# Mutating a nanobody against an Actinomycetes acylphosphatase

Target, acylphosphatase from Actinomycetes (possibly one domain): MSSPSAEDQRLDAWVHGTVQGVGFRWWTRSRALELGLVGSATNTADGRVHVVAEGPSDRLDALLAALRSDATPGSVTTVVDSRGPARGGLSGFVER

Starting nanobody, numbered sequentially along the chain: EVQLVESGGGLVQPGGSLTLSCAASGSFVDTWTHAWYRQAPGKKRELVAGIMAQPLNGYMDSVKGRFTISRDNAKNSVYLQMNSLRAEDTAVYYCTANWKEFDMKNHVSYWGQGTLVTVSS

Backbone model:
Amino acid sequence: MSSPSAEDQRLDAWVHGTVQGVGFRWWTRSRALELGLVGSATNTADGRVHVVAEGPSDRLDALLAALRSDATPGSVTTVVDSRGPARGGLSGFVER
Amino acid sequence: EVQLVESGGGLVQPGGSLTLSCAASGSFVDTWTHAWYRQAPGKKRELVAGIMAQPLNGYMDSVKGRFTISRDNAKNSVYLQMNSLRAEDTAVYYCTANWKEFDMKNHVSYWGQGTLVTVSS
């Protein structure tokens, strides 16, 4: 069980493109776990992936850069993101 | 430096099975993530299956239930079991290995030379 530090942030990212059914959620989970982040990657009904991640700001920056990179499975057209204080209560990083 | 060598490709009829193997030179430490990609002529390379250092697996949708990725750390090897093969699975298959620490702008993965799988009646 992880406890958030007072400096931890929350990233919400909505990833647009050809991103469902192509291994994108697994890939995102791999990157997030390598960065020590908790959260989720969720296929949404409108064809996007909603990424929630909590942890240190620099690690969230790295995850966001990964989502915008040409290394992703499928193809990402746009990432819309927001940042705020971590809420806690998350453990691990899961695909939904 | 890590070298990855794929084997097991070949010609197979639809509905058949193949096992691809990927042997690494050097240490397959438990912190590496591995994946299989494939590329058919005229198509973009696509992620087929992946396995993280802890054996958490992922698959593209079209291969779920038909393909299984696995690893054997004692043999420094990663495998892709392919069952119920279809013409659409025809491609060159590449094994990859990624380092645990990740820098997306300078990301470096190791790639094998590829092994051809042809599914044809």

All structures and binding effects here were computed, so they are predictions rather than measurements.

## Leu56→Asp and Lys105→Leu

The binder bearing Leu56→Asp and Lys105→Leu was predicted to stick to the target better than the starting nanobody. In CDR2, Leu56 had rested against target Arg29; aspartate turned that contact into a salt bridge and kept a backbone hydrogen bond to target Trp26. In CDR3, Leu105 only grazed the target, so charge pairing seemed the likelier contributor, though neither mutation was tested alone. This candidate became the working design.

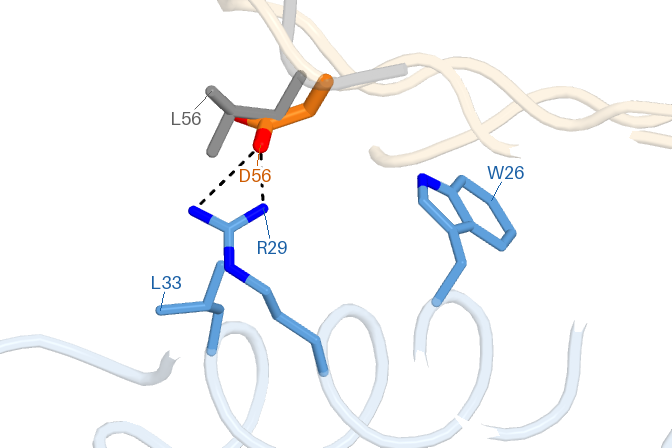
Leu56→Asp, with the old side chain gray, the new one orange, and target Trp26, Arg29 and Leu33 blue. The close-ups each come from a single predicted structure, whose polar contacts are dashed; the discussion ignores those that don't recur across predictions.

## Thr33→Phe, Asn98→Ile and His107→Phe

Given Thr33→Phe, Asn98→Ile and His107→Phe, the nanobody was expected to bind far worse than the working design. In CDR1, Phe33 spread beyond threonine's contact with target Trp26 onto Trp27, Ser30 and Arg31. In CDR3, Ile98 met target Trp27, while Phe107 gave up histidine's hydrogen bonds to target Arg31 and Glu34. Broader packing evidently did not guarantee a gain.

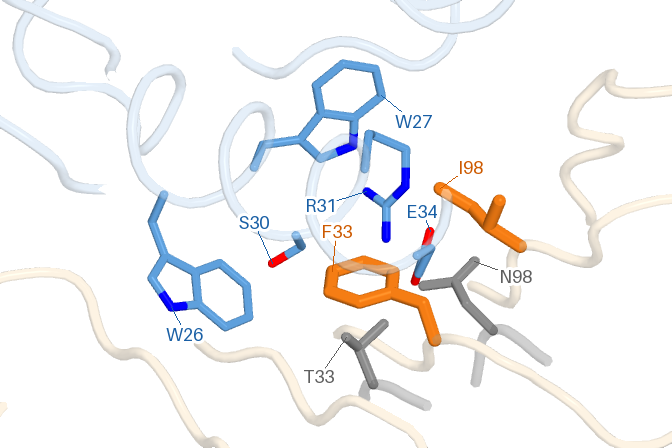
Thr33→Phe and Asn98→Ile beside target Trp26, Trp27, Ser30 and Arg31.

## Trp32→Gln, Gly50→Met and His107→Gln

Together, Trp32→Gln, Gly50→Met and His107→Gln were computed to be strongly unfavorable. Gln32 lost tryptophan's hold on target Ser30 and Leu33, and Gln107 retained only the hydrogen bond to target Glu34. Met50 put a long side chain against target Trp26 and Ser30 where glycine had none, which may be why the pose shifted.

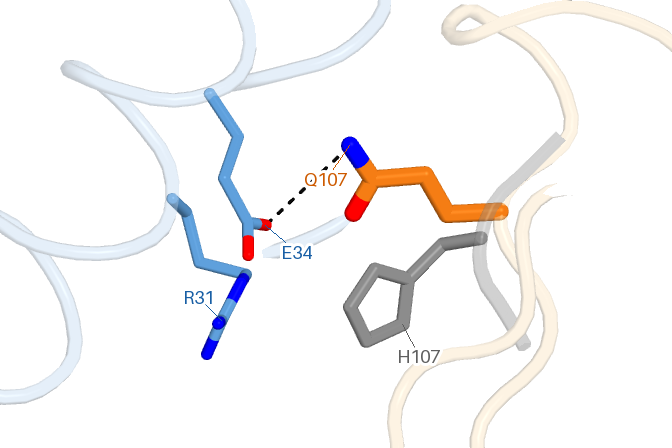
His107→Gln beside target Arg31 and Glu34.

## Thr31→Arg, Trp32→Met and Gln54→Ser

When Thr31→Arg, Trp32→Met and Gln54→Ser were modeled, the complex was destabilized. Binder positions 31 and 54 made no lasting contact before or after. Met32 let go of target Ser30, Leu33 and Glu34, a loss that plausibly mattered because no new contact made up for it.

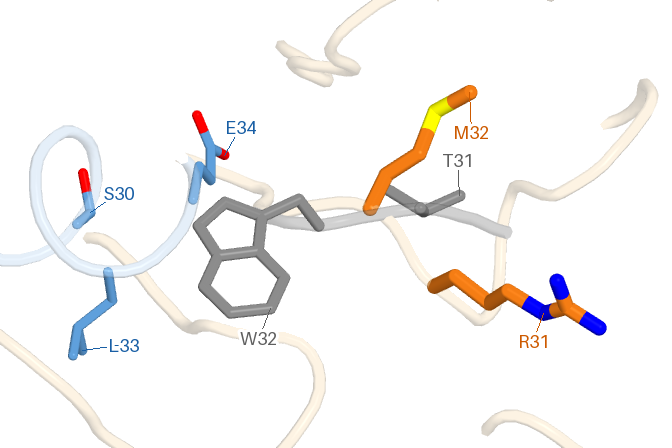
Trp32→Met and Thr31→Arg, with target Ser30, Leu33 and Glu34.

## Asp56→Tyr, Gly58→Leu and Glu101→Ile

The predicted interaction between the target and the Asp56→Tyr, Gly58→Leu and Glu101→Ile candidate suffered badly. Tyr56 and Leu58 both leaned on target Trp26, and the tyrosine hydrogen-bonded to target Glu95, while Ile101 hardly engaged. These gains apparently could not repay losses that included the salt bridge to target Arg29 and the backbone bond between binder Asp61 and target Gly21.

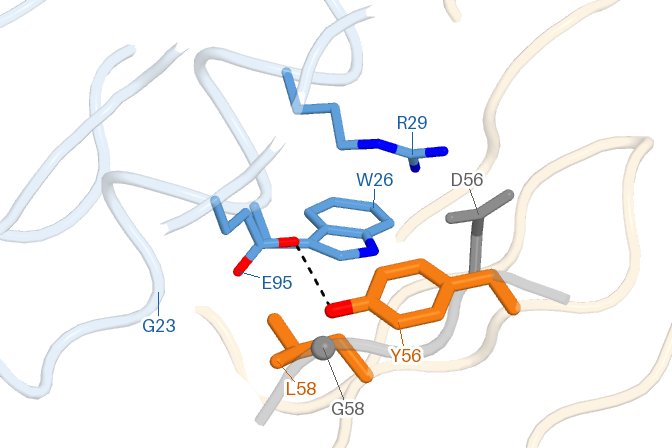
Asp56→Tyr and Gly58→Leu, with target Trp26, Arg29 and Glu95.

## Gly50→Pro, Asn57→Ser and Lys100→His

With Gly50→Pro, Asn57→Ser and Lys100→His, the nanobody ranked far below the working design in predicted binding. The original residues had only brushed target Trp26 or Glu34. The candidate could not be placed reliably on the target, so its contacts offered no explanation, although proline may have strained a backbone suited to glycine.

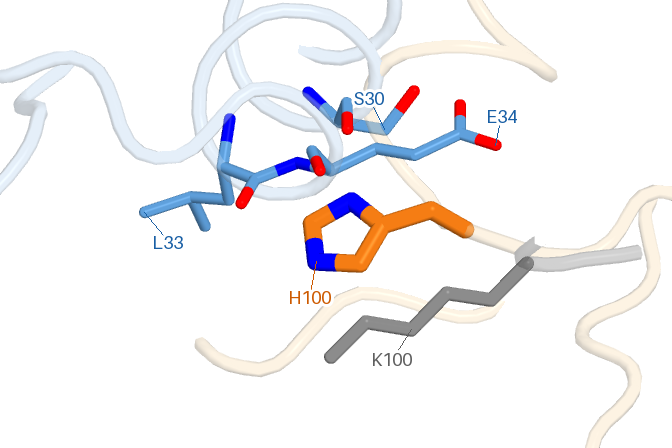
Lys100→His laid onto the earlier design's pose, with target Ser30, Leu33 and Glu34.

## Thr33→Leu, Gly58→Phe and Tyr59→His

The binder carrying Thr33→Leu, Gly58→Phe and Tyr59→His was predicted to hold the target less well than the working design. Leu33 added contact with target Ser30 and Phe58 covered target Gly23 and Trp26. However, His59 made no lasting contact, and framework Met60 and Asp61 came away from target Val22 and Gly21, possibly outweighing the gains.

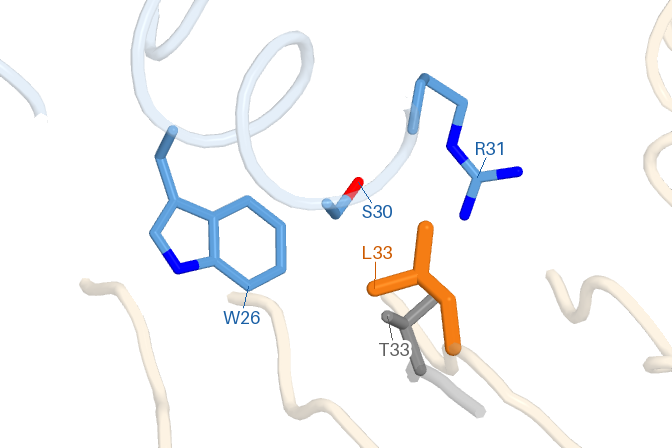
Thr33→Leu beside target Trp26, Ser30 and Arg31.

## Trp32→Met, Asn98→Ile and His107→Phe

Given Trp32→Met, Asn98→Ile and His107→Phe, the nanobody was expected to bind better. Ile98 settled against target Arg31, which asparagine had only skimmed, and Phe107 traded hydrogen bonds for a broad footing on target Arg31, Glu34, Leu35 and Ala66. Long charged side chains have nonpolar stems that can suit such partners. Met32 again disengaged, but binder Thr33 gained a hydrogen bond to target Glu34.

The same CDR3 pair had fared badly alongside Trp32 and Phe33, suggesting that its value depended on CDR1. All three mutations entered the working design.

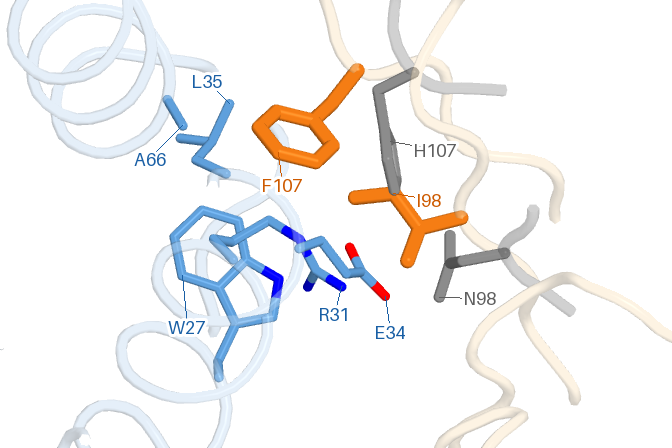
His107→Phe and Asn98→Ile, with target Arg31, Glu34, Leu35 and Ala66.

## Thr33→Phe, Gly58→His and Ser109→Thr

The combination of Thr33→Phe, Gly58→His and Ser109→Thr was predicted to be highly unfavorable. Phe33 covered more of the target helix but could not keep threonine's hydrogen bond to target Glu34. His58 reached target Trp26, and Thr109 stayed marginal. Framework Lys44 and Arg45 lost contacts around target Gly74, which may have added to the cost.

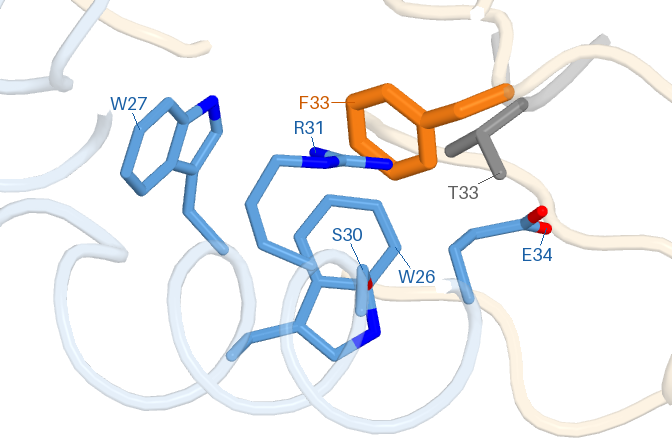
Thr33→Phe beside target Trp26, Trp27, Arg31 and Glu34.

## Gly58→Leu, Phe107→Pro and Ser109→Trp

Modeling Gly58→Leu, Phe107→Pro and Ser109→Trp left the complex much less stable. Pro107 vacated the whole patch that phenylalanine had covered, a likely source of the damage. New packing by Leu58 on target Trp26, and by Trp109 on target Trp27 and Ala71, did not compensate.

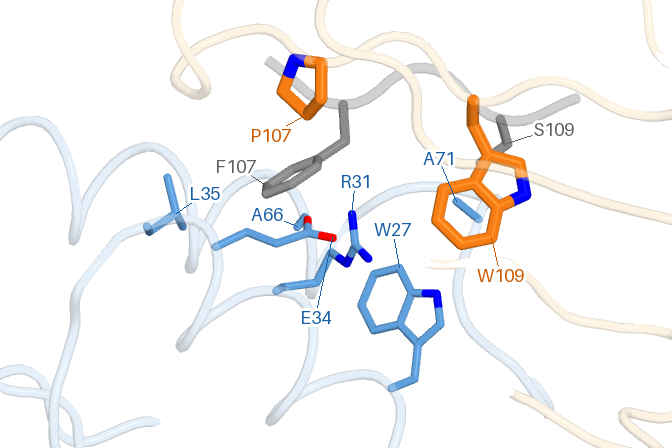
Phe107→Pro and Ser109→Trp, with target Trp27, Arg31, Leu35, Ala66 and Ala71.

## Asp56→Tyr, Ile98→Leu and Ser109→Leu

For the Asp56→Tyr, Ile98→Leu and Ser109→Leu candidate, the computed interaction suffered severely. Leu98 still lay against target Arg31, and Leu109 found no steady partner. Tyr56 touched target Trp26, Arg29 and Glu95, but again removed the salt bridge, hinting that charge was worth more here than contact area.

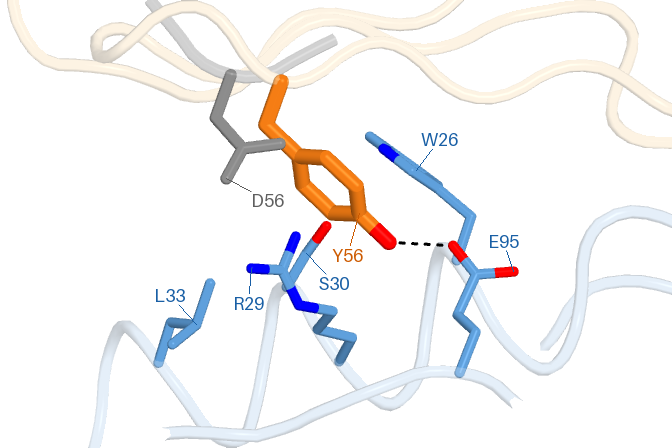
Asp56→Tyr beside target Trp26, Arg29 and Glu95.

## Thr33→Leu, Asn57→Ile and Gly58→His

With Thr33→Leu, Asn57→Ile and Gly58→His, predicted binding fell far below that of the working design. Leu33 stayed on target Trp26 but had no hydroxyl for target Glu34. Ile57 remained peripheral, and His58 lay against target Gly23 and Trp26. The missing hydrogen bond was one suspect, and the loss of binder Lys44's contacts another.

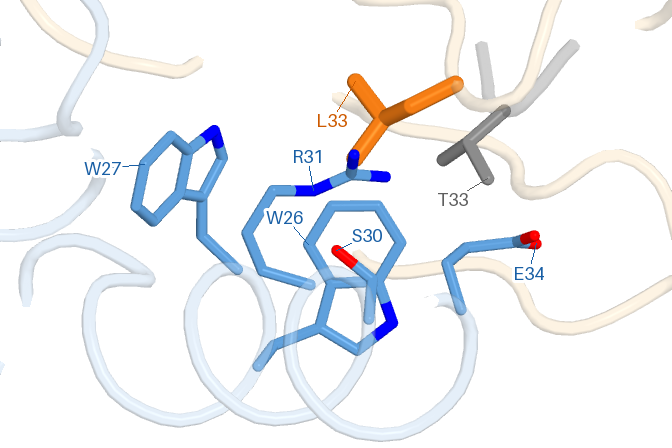
Thr33→Leu beside target Trp26, Ser30, Arg31 and Glu34.

## Gly58→Pro, Lys100→Arg and Ser109→Thr

The binder bearing Gly58→Pro, Lys100→Arg and Ser109→Thr was predicted to grip the target far more weakly. Pro58 met target Trp26, Arg100 swapped packing on target Glu34 for a hydrogen bond to its backbone, and Thr109 rested on target Ala71. These contacts did not explain the drop, though binder Lys44, Glu46 and Met52 each lost some packing.

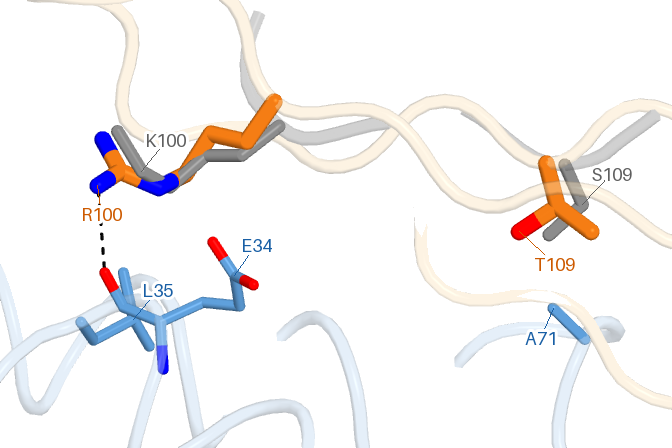
Lys100→Arg and Ser109→Thr, with target Glu34, Leu35 and Ala71.

## Met52→Glu, Asp56→Asn and Asn57→Ile

Given Met52→Glu, Asp56→Asn and Asn57→Ile, the nanobody was expected to bind far worse. Met52 had stretched along target Trp26, Ser30, Leu33 and Glu34. The candidate adopted a different pose, with Glu52 salt-bridged to target Arg25 and Asn56 and Ile57 scarcely engaged. Losing both the nonpolar packing and the charge partner for target Arg29 probably dislodged CDR2.

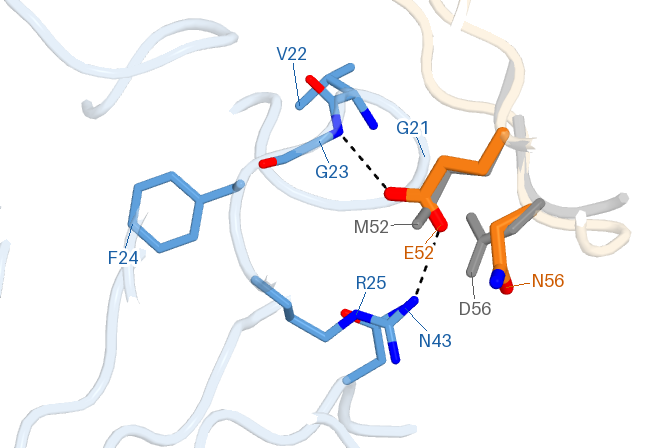
Met52→Glu and Asp56→Asn, with the old binder laid onto the new pose beside target Gly21, Val22, Gly23 and Arg25.

## Thr33→Leu, Met52→Ser and Asn106→Ile

Thr33→Leu, Met52→Ser and Asn106→Ile were jointly computed to be unfavorable. Serine seemed too short to replace methionine along the helix, merely brushing target Trp26 and Ser30. Leu33 gained target Arg31 but lost the hydrogen bond to target Glu34, and Ile106 stayed out of the interface.

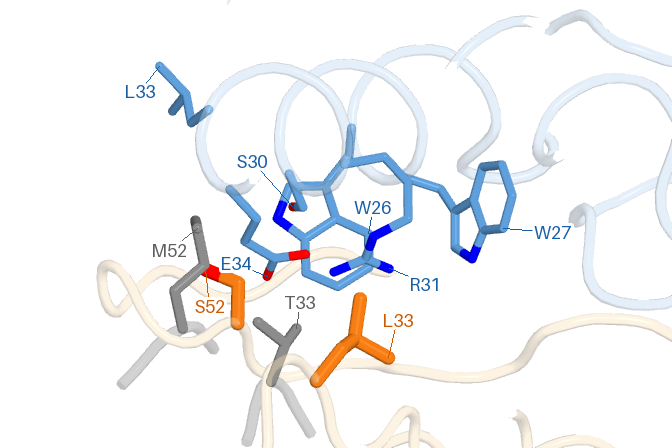
Thr33→Leu and Met52→Ser, with target Trp26, Ser30, Leu33 and Glu34.

## Pro55→Gly, Gly58→His and Lys100→Leu

When Pro55→Gly, Gly58→His and Lys100→Leu were modeled, the complex was stabilized. His58 laid its ring against target Gly23 and Trp26, and Leu100 found a nonpolar partner in target Leu35, whereas lysine had leaned on target Glu34. Binder Lys44 lost contacts here too, so they appeared dispensable.

Gly55 made no steady contact but may have relaxed CDR2 around the histidine. Alternatively, the earlier His58 candidates may have suffered from replacing Thr33. All three mutations joined the working design.

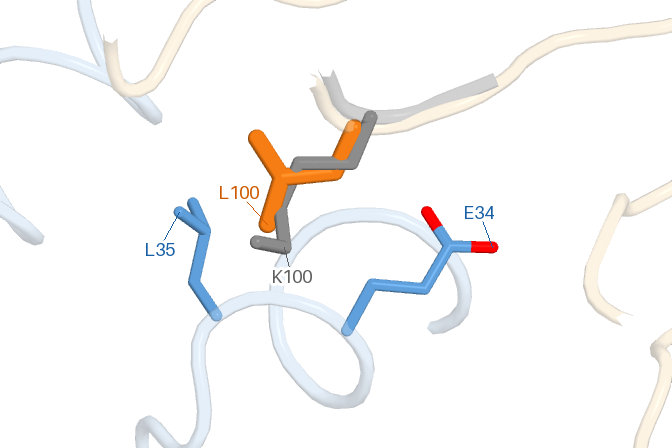
Lys100→Leu beside target Glu34 and Leu35.

## Val29→Phe, Thr33→Phe and Phe102→Arg

The predicted interaction between the target and the Val29→Phe, Thr33→Phe and Phe102→Arg candidate was essentially unaffected. Binder position 29 stayed clear of the target, and Arg102 gave up phenylalanine's contact with target Arg59. Phe33 exchanged hydrogen bonds for wider packing, but the contacts did not reveal why it was tolerated this time. The working design was kept.

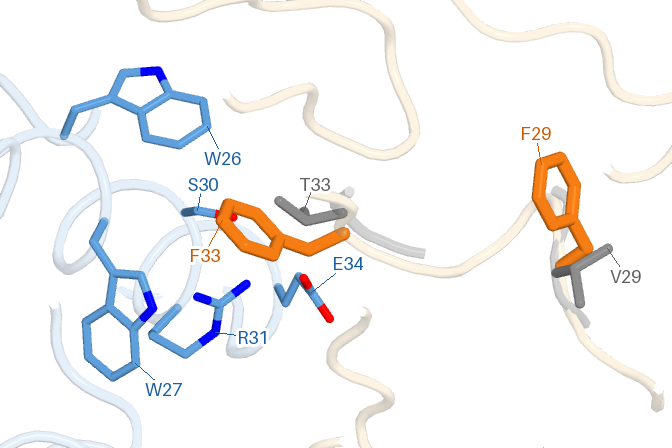
Thr33→Phe and Val29→Phe, with target Trp26, Trp27, Arg31 and Glu34.

## The final design and what the target wants

The best design combined Trp32→Met, Pro55→Gly, Leu56→Asp, Gly58→His, Asn98→Ile, Lys100→Leu, Lys105→Leu and His107→Phe. It was predicted to bind far better than the starting nanobody, with a confidently modeled interface.

Final sequence: EVQLVESGGGLVQPGGSLTLSCAASGSFVDTMTHAWYRQAPGKKRELVAGIMAQGDNHYMDSVKGRFTISRDNAKNSVYLQMNSLRAEDTAVYYCTAIWLEFDMLNFVSYWGQGTLVTVSS

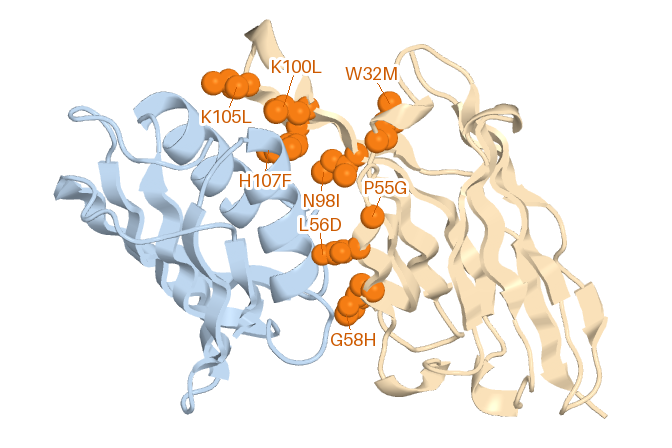
The final complex, with the target pale blue, the binder pale orange and side chains that differ from the start as orange spheres.

The predictions favored largely nonpolar coverage of the target helix running from Trp26 to Leu35. Binder Leu47, Met52 and His58 gathered around target Trp26, offering aliphatic chains and a flat ring. In CDR3, hydrophobic Ile98, Leu100 and Phe107 covered target Trp27, Arg31, Glu34 and Leu35, while Phe102 and Leu105 reached target Arg59.

Polar residues were favored at selected sites. The small hydroxyl side chain of binder Thr33 hydrogen-bonded to target Arg31 and Glu34, and no candidate that enlarged it improved. Every candidate replacing binder Asp56 fared far worse, although its salt bridge to target Arg29 was not among the final design's main contacts.

Because mutations always came in groups, these preferences remain inferences. The predictions argued against shortening or charging binder Met52, replacing Gly50, putting proline at binder positions 58 or 107, and adding bulk simply to touch more of the target.